# Side-chain changes in a minibinder against molybdenum cofactor cytidylyltransferase

The binder covers a mostly helical surface of molybdenum cofactor cytidylyltransferase from Reichenbachiella, where phenylalanine, isoleucine and leucine side chains lie among glutamates and other polar residues. The 90-residue minibinder meets this surface mainly with its β-strands.

Target sequence: MSTSPTILILAAGSSSRLGQPKQLLHFKGKTLIENVVKTASSLSNEVFVILGSSHEKIAPMVPHASAKITYFEEWQQGMGSTISFGVQQILNQDRYTKNILILLCDQLHVTEQILTELIFFHEESDHLITACGYDKSYGAPAIFNRKTFLDLLNLHGEQGAKKVIQKHFKSTQIISYPEAQVDIDTPQDLALLK

Starting binder sequence: MIHIPEPGRAITAAESAEVLAAANGEISSIPVSVDGEEVRAEYVVRIMRHVVPVALDDRGREQPVAAARRQDDGRYVVRRRYPPDDRDRR

Structure prediction before any mutation:
Amino acid sequence: MSTSPTILILAAGSSSRLGQPKQLLHFKGKTLIENVVKTASSLSNEVFVILGSSHEKIAPMVPHASAKITYFEEWQQGMGSTISFGVQQILNQDRYTKNILILLCDQLHVTEQILTELIFFHEESDHLITACGYDKSYGAPAIFNRKTFLDLLNLHGEQGAKKVIQKHFKSTQIISYPEAQVDIDTPQDLALLK
Amino acid sequence: MIHIPEPGRAITAAESAEVLAAANGEISSIPVSVDGEEVRAEYVVRIMRHVVPVALDDRGREQPVAAARRQDDGRYVVRRRYPPDDRDRR
Repeated sequence: MSTSPTILILAAGSSSRLGQPKQLLHFKGKTLIENVVKTASSLSNEVFVILGSSHEKIAPMVPHASAKITYFEEWQQGMGSTISFGVQQILNQDRYTKNILILLCDQLHVTEQILTELIFFHEESDHLITACGYDKSYGAPAIFNRKTFLDLLNLHGEQGAKKVIQKHFKSTQIISYPEAQVDIDTPQDLALLK
Repeated sequence: MIHIPEPGRAITAAESAEVLAAANGEISSIPVSVDGEEVRAEYVVRIMRHVVPVALDDRGREQPVAAARRQDDGRYVVRRRYPPDDRDRR
């Protein structure tokens, strides 16, 4: 049995609280954007990267053979608009897309193995959404079945994918991955890089 | 019998070929041993270079047995084990 979702990497934000493009920070010898694209391309032949802020500096770090890179000009509108734009790009390429895995570049400890398990659990269930649970919360990385794509497309502004998860909570499975809680957001978090 | 070692260790080339054959549908099921527990993996899920052999429990529910990633030499390196008693997600 063989399966892989389309992977949507959201990398459009300006990293305002950090003061520099987090996508270009180095971890284990590569930029964060290089690491996440390598991980995603090992799990799917259909990888989309949505860039925004600093896209001219970030795009060269991504080999075009590994992912489809798209610049979202209105990235300042927020995460909800970025998700909606990304889902539209995926569906423009393949309207029969069955599942989308939403992935962020700033979750340092989200590994190929974690994502393999997330994909497995999603494909082996009837749930519409499979999300990571960490501490008292849940969220990305998360896999969305096509029955939720209209809700993703309707996101706007600063809304996040969590809004869609909340709407479909009765058909969502949460898999505990505390590793996904660790992200780079503020200058203090730079210590996580070493 | 395919013996699933500790994570980080590879199974043999012959074992790897059998797992891949099951993942490709060339054989229907494979016998697997994890922590001395013998089960039949009724099928193998393939996600690119990753494989997840799947057994059925007494109630017919799918139980992952292990997860492994294929190396350039064709051998699978175990990434995680799911013994029936400890890792049942039900």

All structures and outcomes here are computed rather than measured, and real binding may differ. Each variant is compared with its parent, the best design up to that point.

## H50W

Replacing binder His50 with tryptophan lowers predicted affinity. From strand 3, the histidine rests against target Leu43, Glu112 and Thr116 and hydrogen-bonds to Glu112 and Thr116. The variant cannot be placed reliably on the target, so what the larger ring does is unclear.

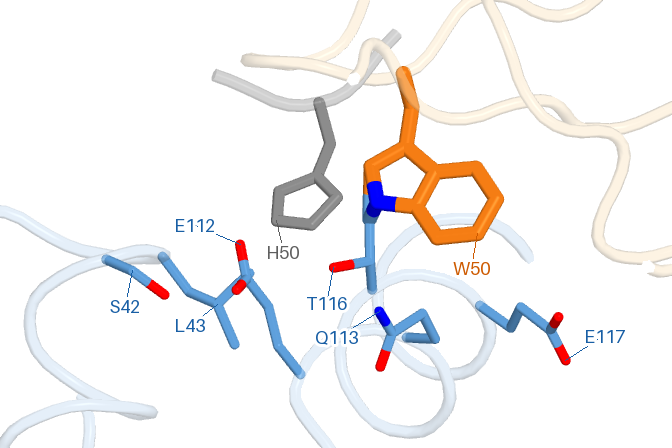
H50W near target Leu43, Glu112 and Thr116, with the old side chain gray, the new one orange and target residues blue. Here and below, any dashes link polar atoms that lie close in one sampled model; a bond that most other predictions lack is treated as absent in the text.

## V45R

Arginine in place of binder Val45, on strand 2, brings a predicted loss. Valine lies against target Phe120, and a long, charged side chain is probably a poor partner for that ring, though the variant has no dependable modelled pose to confirm this.

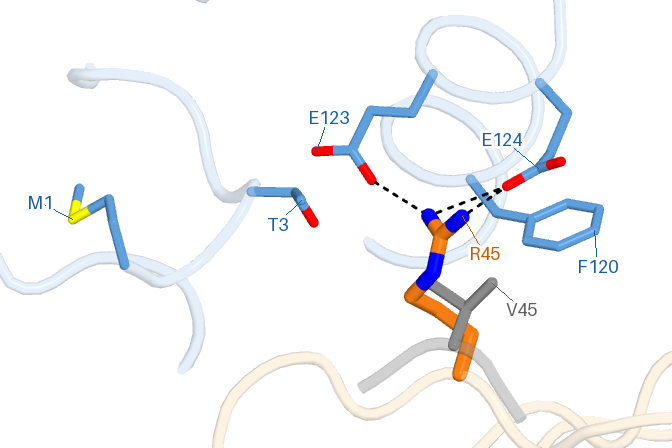
V45R with target Phe120, Glu123 and Glu124.

## Y43R

Changing binder Tyr43 to arginine raises predicted affinity. The strand 2 tyrosine touches target Met1 and Glu124 and hydrogen-bonds to the latter, whereas arginine forms a salt bridge with Glu124. The charge pair appears to outweigh the loss of backbone hydrogen bonds from binder Ala23, Val44 and Arg46 to target Met1. Y43R becomes the parent.

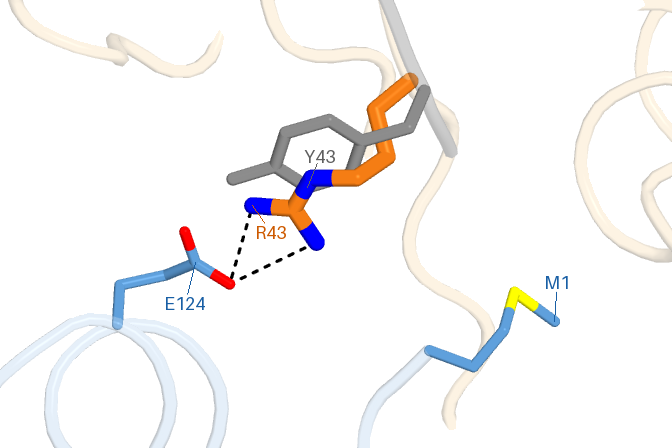
Y43R with target Met1 and Glu124.

## H50W on the Y43R parent

In this background, H50W is strongly disfavored by the calculation. Binder His50 here contacts target Leu43, Glu112 and Thr116 without hydrogen bonds. With tryptophan, the binder's placement is again too uncertain to interpret.

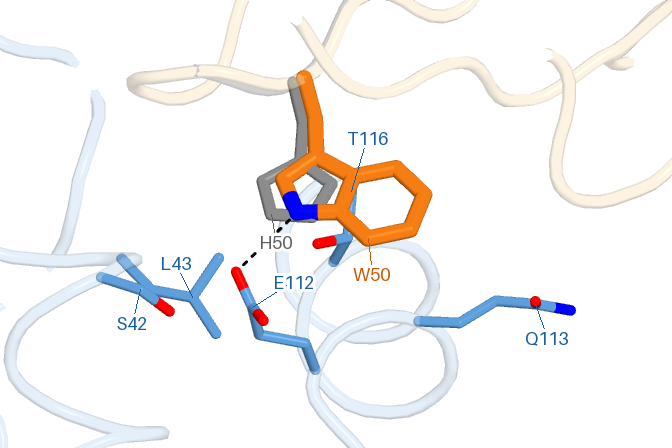
H50W beside target Leu43, Glu112 and Thr116.

## I47Y

Tyrosine at binder position 47 gives a much poorer predicted binder. Ile47, on strand 2, nestles against target Ile119 and Phe120. No reliable complex emerges for the variant, but a larger, polar-tipped ring may not fit this hydrophobic spot.

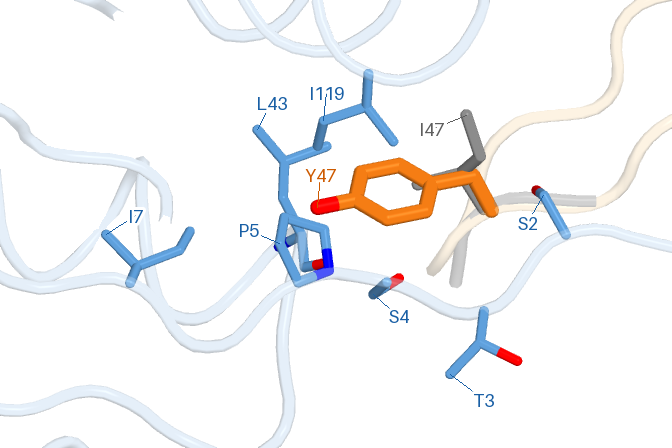
I47Y laid onto the parent's pose, near target Ile7, Leu43 and Ile119.

## R46M

Exchanging binder Arg46 for methionine causes a large predicted loss. This strand 2 arginine only grazes target Met1 and Ser2, and the variant has no trustworthy docked position. Such light contacts do not explain the size of the effect.

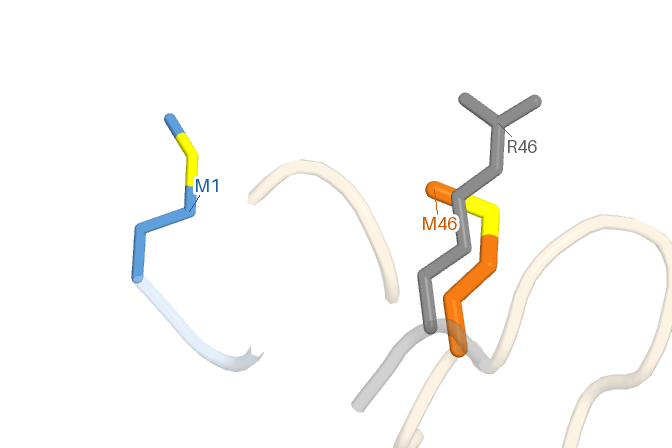
R46M beside target Met1.

## S28A

Alanine in place of binder Ser28 leaves predicted affinity about the same. Neither residue makes a consistent contact with the target from this loop, which fits the neutral result. The change is not carried forward.

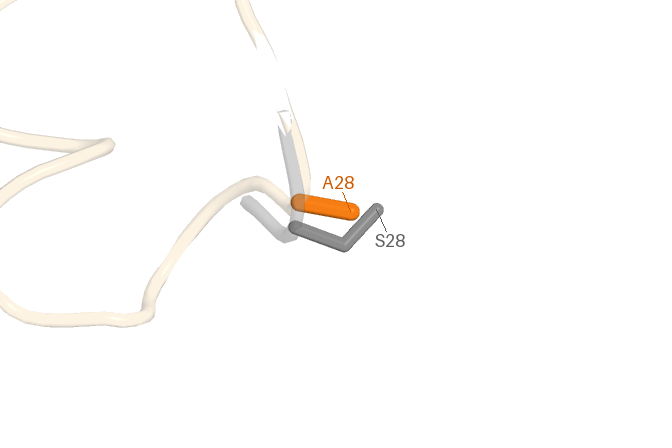
S28A, with no target residue close enough to be drawn.

## A67L

Substituting leucine for binder Ala67 yields a predicted gain. From strand 5, alanine hardly reaches target Gln113, while leucine lies against both Gln113 and Glu117, probably covering their nonpolar stems. Binder Ile47 also gains contact with target Thr116, and binder His50 regains its hydrogen bond to that threonine. Meanwhile, binder Met48 leaves target Asn45, and His50 leaves target Leu43. The parent is now Y43R/A67L.

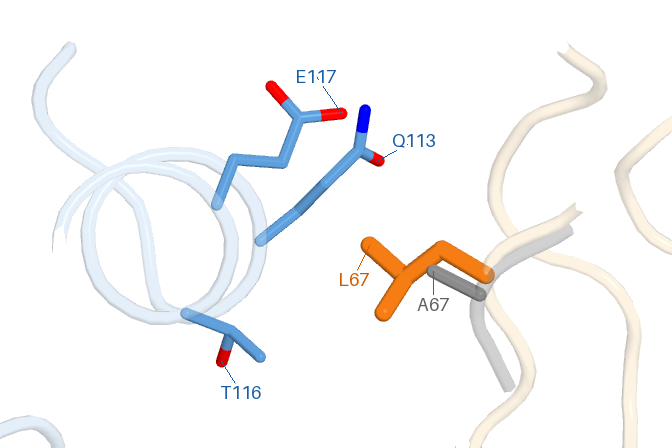
A67L with target Gln113, Thr116 and Glu117.

## H50R

With arginine at binder position 50, predicted affinity is far lower. The histidine sits against target Glu112 and Thr116 and hydrogen-bonds to Thr116, while the variant finds no convincing pose. A positive charge near Glu112 apparently cannot substitute for that fit.

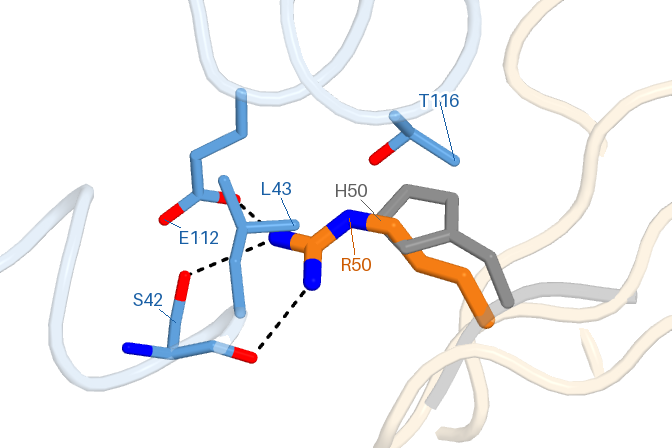
H50R near target Leu43, Glu112 and Thr116.

## M48I

Changing binder Met48 to isoleucine is predicted to be very harmful. This loop residue shifts from target Leu43 and Ser44 to target Ser42 and Leu43, and binder Pro64 loses contact with target Phe121. The shorter, branched side chain may seat the binder less well than flexible methionine does.

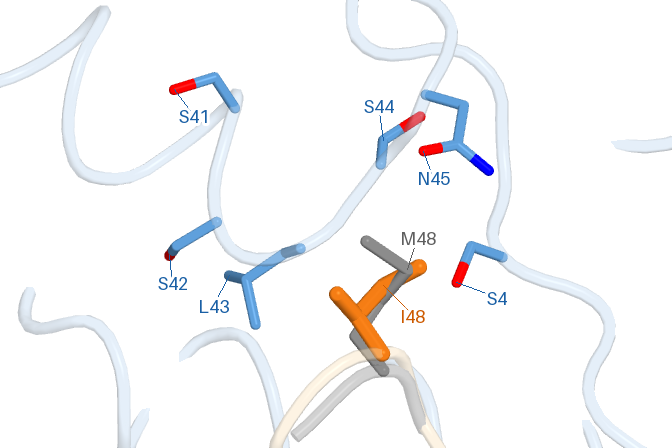
M48I with target Ser42, Leu43, Ser44 and Asn45.

## R80Y

Tyrosine in place of binder Arg80, on strand 6, brings a large predicted loss. A salt bridge with target Glu117 gives way to contact with target Gln113. Binder His50 also loses its hydrogen bond to target Thr116, and binder Val52 and Pro64 part from target Phe120 and Phe121, respectively. New contacts, including a salt bridge from binder Arg79 to target Glu112, do not compensate, suggesting that Arg80 helps align the interface.

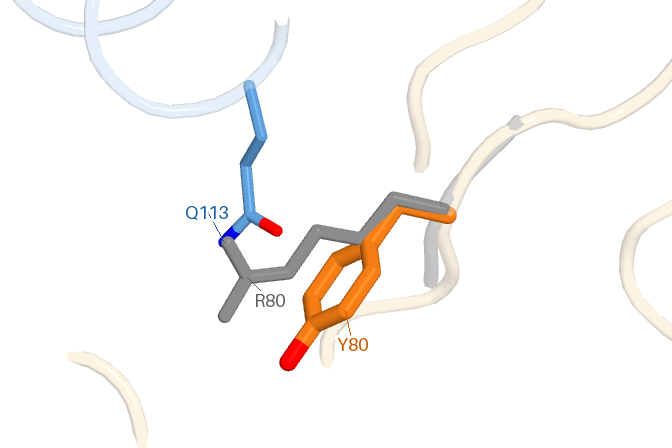
R80Y beside target Gln113, with the parent laid onto the variant's pose.

## H50W on the Y43R/A67L parent

In this background, H50W makes a far better predicted binder. Tryptophan keeps the histidine's contacts with target Glu112 and Thr116, including the hydrogen bond to Thr116. It adds a hydrogen bond to Glu112 and extends over target Gln113.

This parent differs only by A67L from the Y43R parent, where the same change is strongly disfavored. The predicted benefit therefore depends on binder Leu67, which also touches Gln113 and may help seat the broad indole ring. Y43R/H50W/A67L becomes the parent.

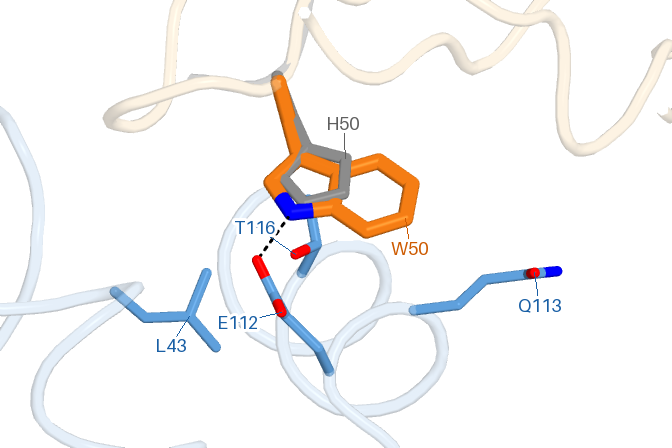
H50W with target Glu112, Gln113 and Thr116.

## V45K

Lysine at binder position 45 sharply lowers predicted affinity. Like valine, it touches target Phe120, but binder Arg43 loses its salt bridge with target Glu124. Target Thr116 also loses its contact with binder Ile47 and its hydrogen bond with binder Trp50. Together with V45R, this suggests that long, positive side chains suit the site poorly.

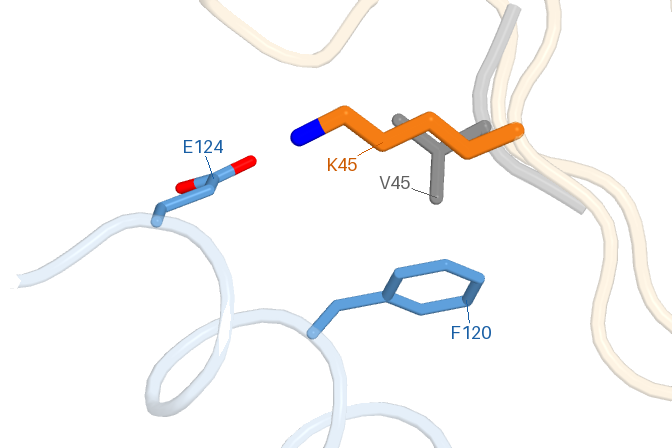
V45K with target Phe120 and Glu124.

## R79M

Replacing binder Arg79 with methionine is predicted to be harmless but of no clear benefit. Either side chain merely brushes target Gln113 from strand 6, so little seems to be at stake. The parent keeps arginine.

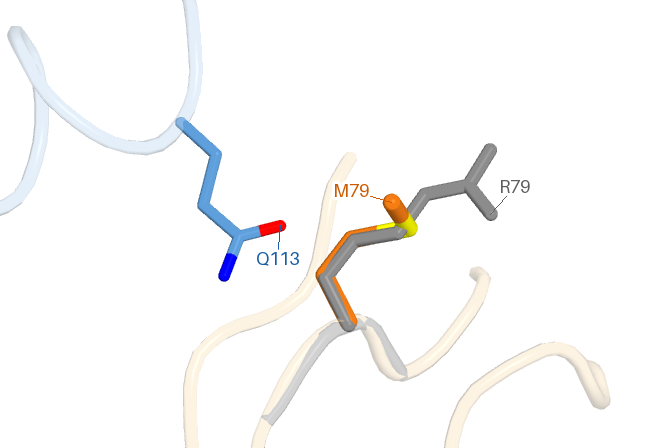
R79M beside target Gln113.

## W50Y

The calculation strongly disfavors tyrosine in place of binder Trp50. Tyrosine touches target Leu43, Glu112 and Thr116 and still hydrogen-bonds to Glu112, but gives up the Thr116 hydrogen bond and the contact with target Gln113. An aromatic ring alone seems insufficient.

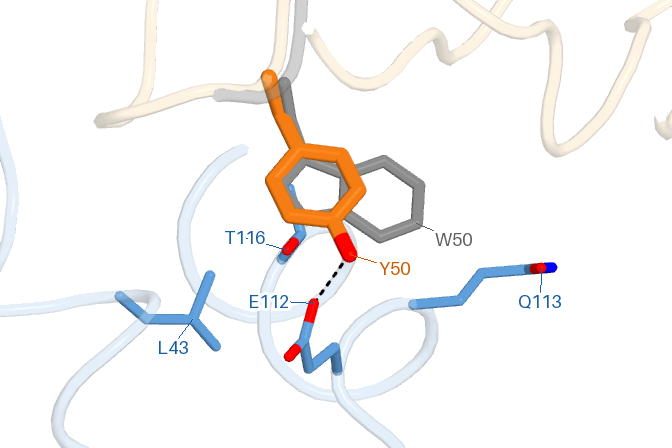
W50Y among target Leu43, Glu112, Gln113 and Thr116.

## W50L

Leucine at binder position 50 produces a large predicted loss. It stays against target Glu112 and Thr116, but its side chain cannot hydrogen-bond and does not reach target Gln113. Binder Ile47 also shifts from target Thr116 and Phe120 to target Leu43. Tryptophan's breadth and its polar ring nitrogen probably both matter.

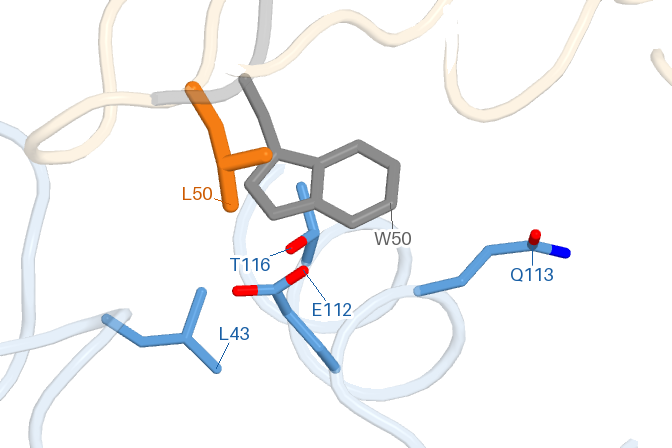
W50L among target Leu43, Glu112, Gln113 and Thr116.

## V52L

Predicted affinity is much lower when binder Val52, on strand 3, becomes leucine. Both residues lie against target Phe120, so the contacts do not explain the loss. The space may simply be too tight for leucine.

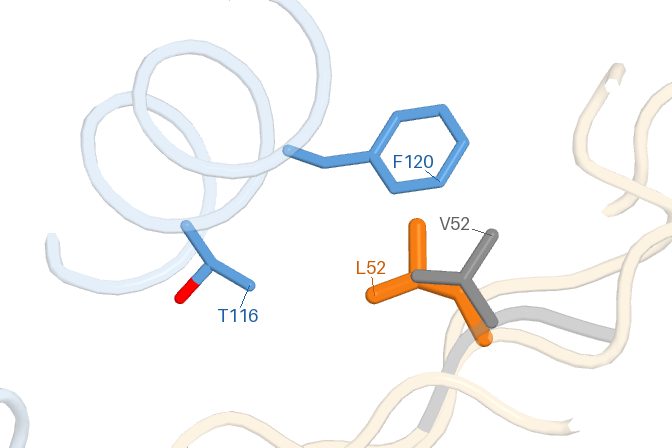
V52L with target Thr116 and Phe120.

## R43K

Swapping binder Arg43 for lysine makes little difference to predicted affinity. Both form a salt bridge with target Glu124, suggesting that the charge matters more than the group carrying it. Arginine stays.

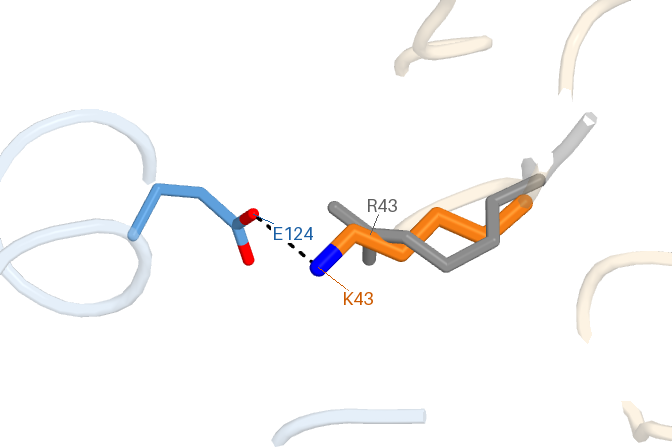
R43K beside target Glu124.

## Y43R/H50W/A67L

The best design overall is Y43R/H50W/A67L, a far better predicted binder than the start, with a confidently modelled interface.

Final binder sequence: MIHIPEPGRAITAAESAEVLAAANGEISSIPVSVDGEEVRAERVVRIMRWVVPVALDDRGREQPVALARRQDDGRYVVRRRYPPDDRDRR

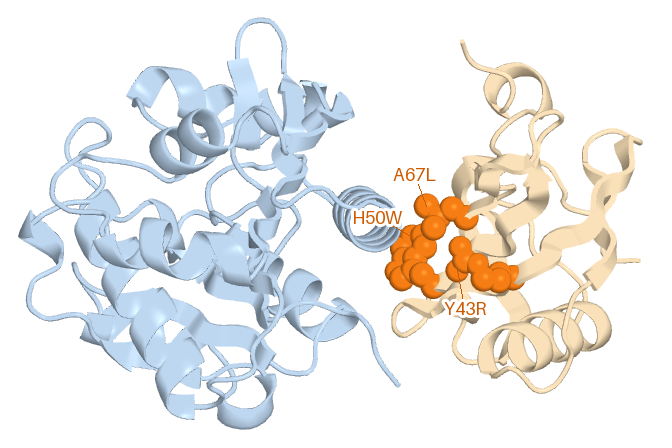
The final complex, with the target pale blue, the binder pale orange and the side chains that differ from the start as orange spheres.

## What this target wants from a binder

The predictions favor a hydrophobic cluster around target Phe120, formed by binder Val45, Ile47, Val52, Val54 and Pro64, with flexible Met48 against target Leu43. Beside it, they favor binder Trp50 over target Glu112, Gln113 and Thr116, provided that binder Leu67 is present.

Around this core, the favored design pairs positive side chains with the target's glutamates: arginine or lysine at binder position 43 with Glu124, binder Arg80 with Glu117, and binder Arg69, which is never varied, with Glu112. Binder positions 28 and 79 tolerate the changes tried.

On the binder, the predictions argue against long, positive side chains at 45, bulkier residues at 47 and 52, isoleucine at 48, and arginine, tyrosine or leucine at 50. They also discourage replacing Arg80 or, despite its slight contacts, Arg46.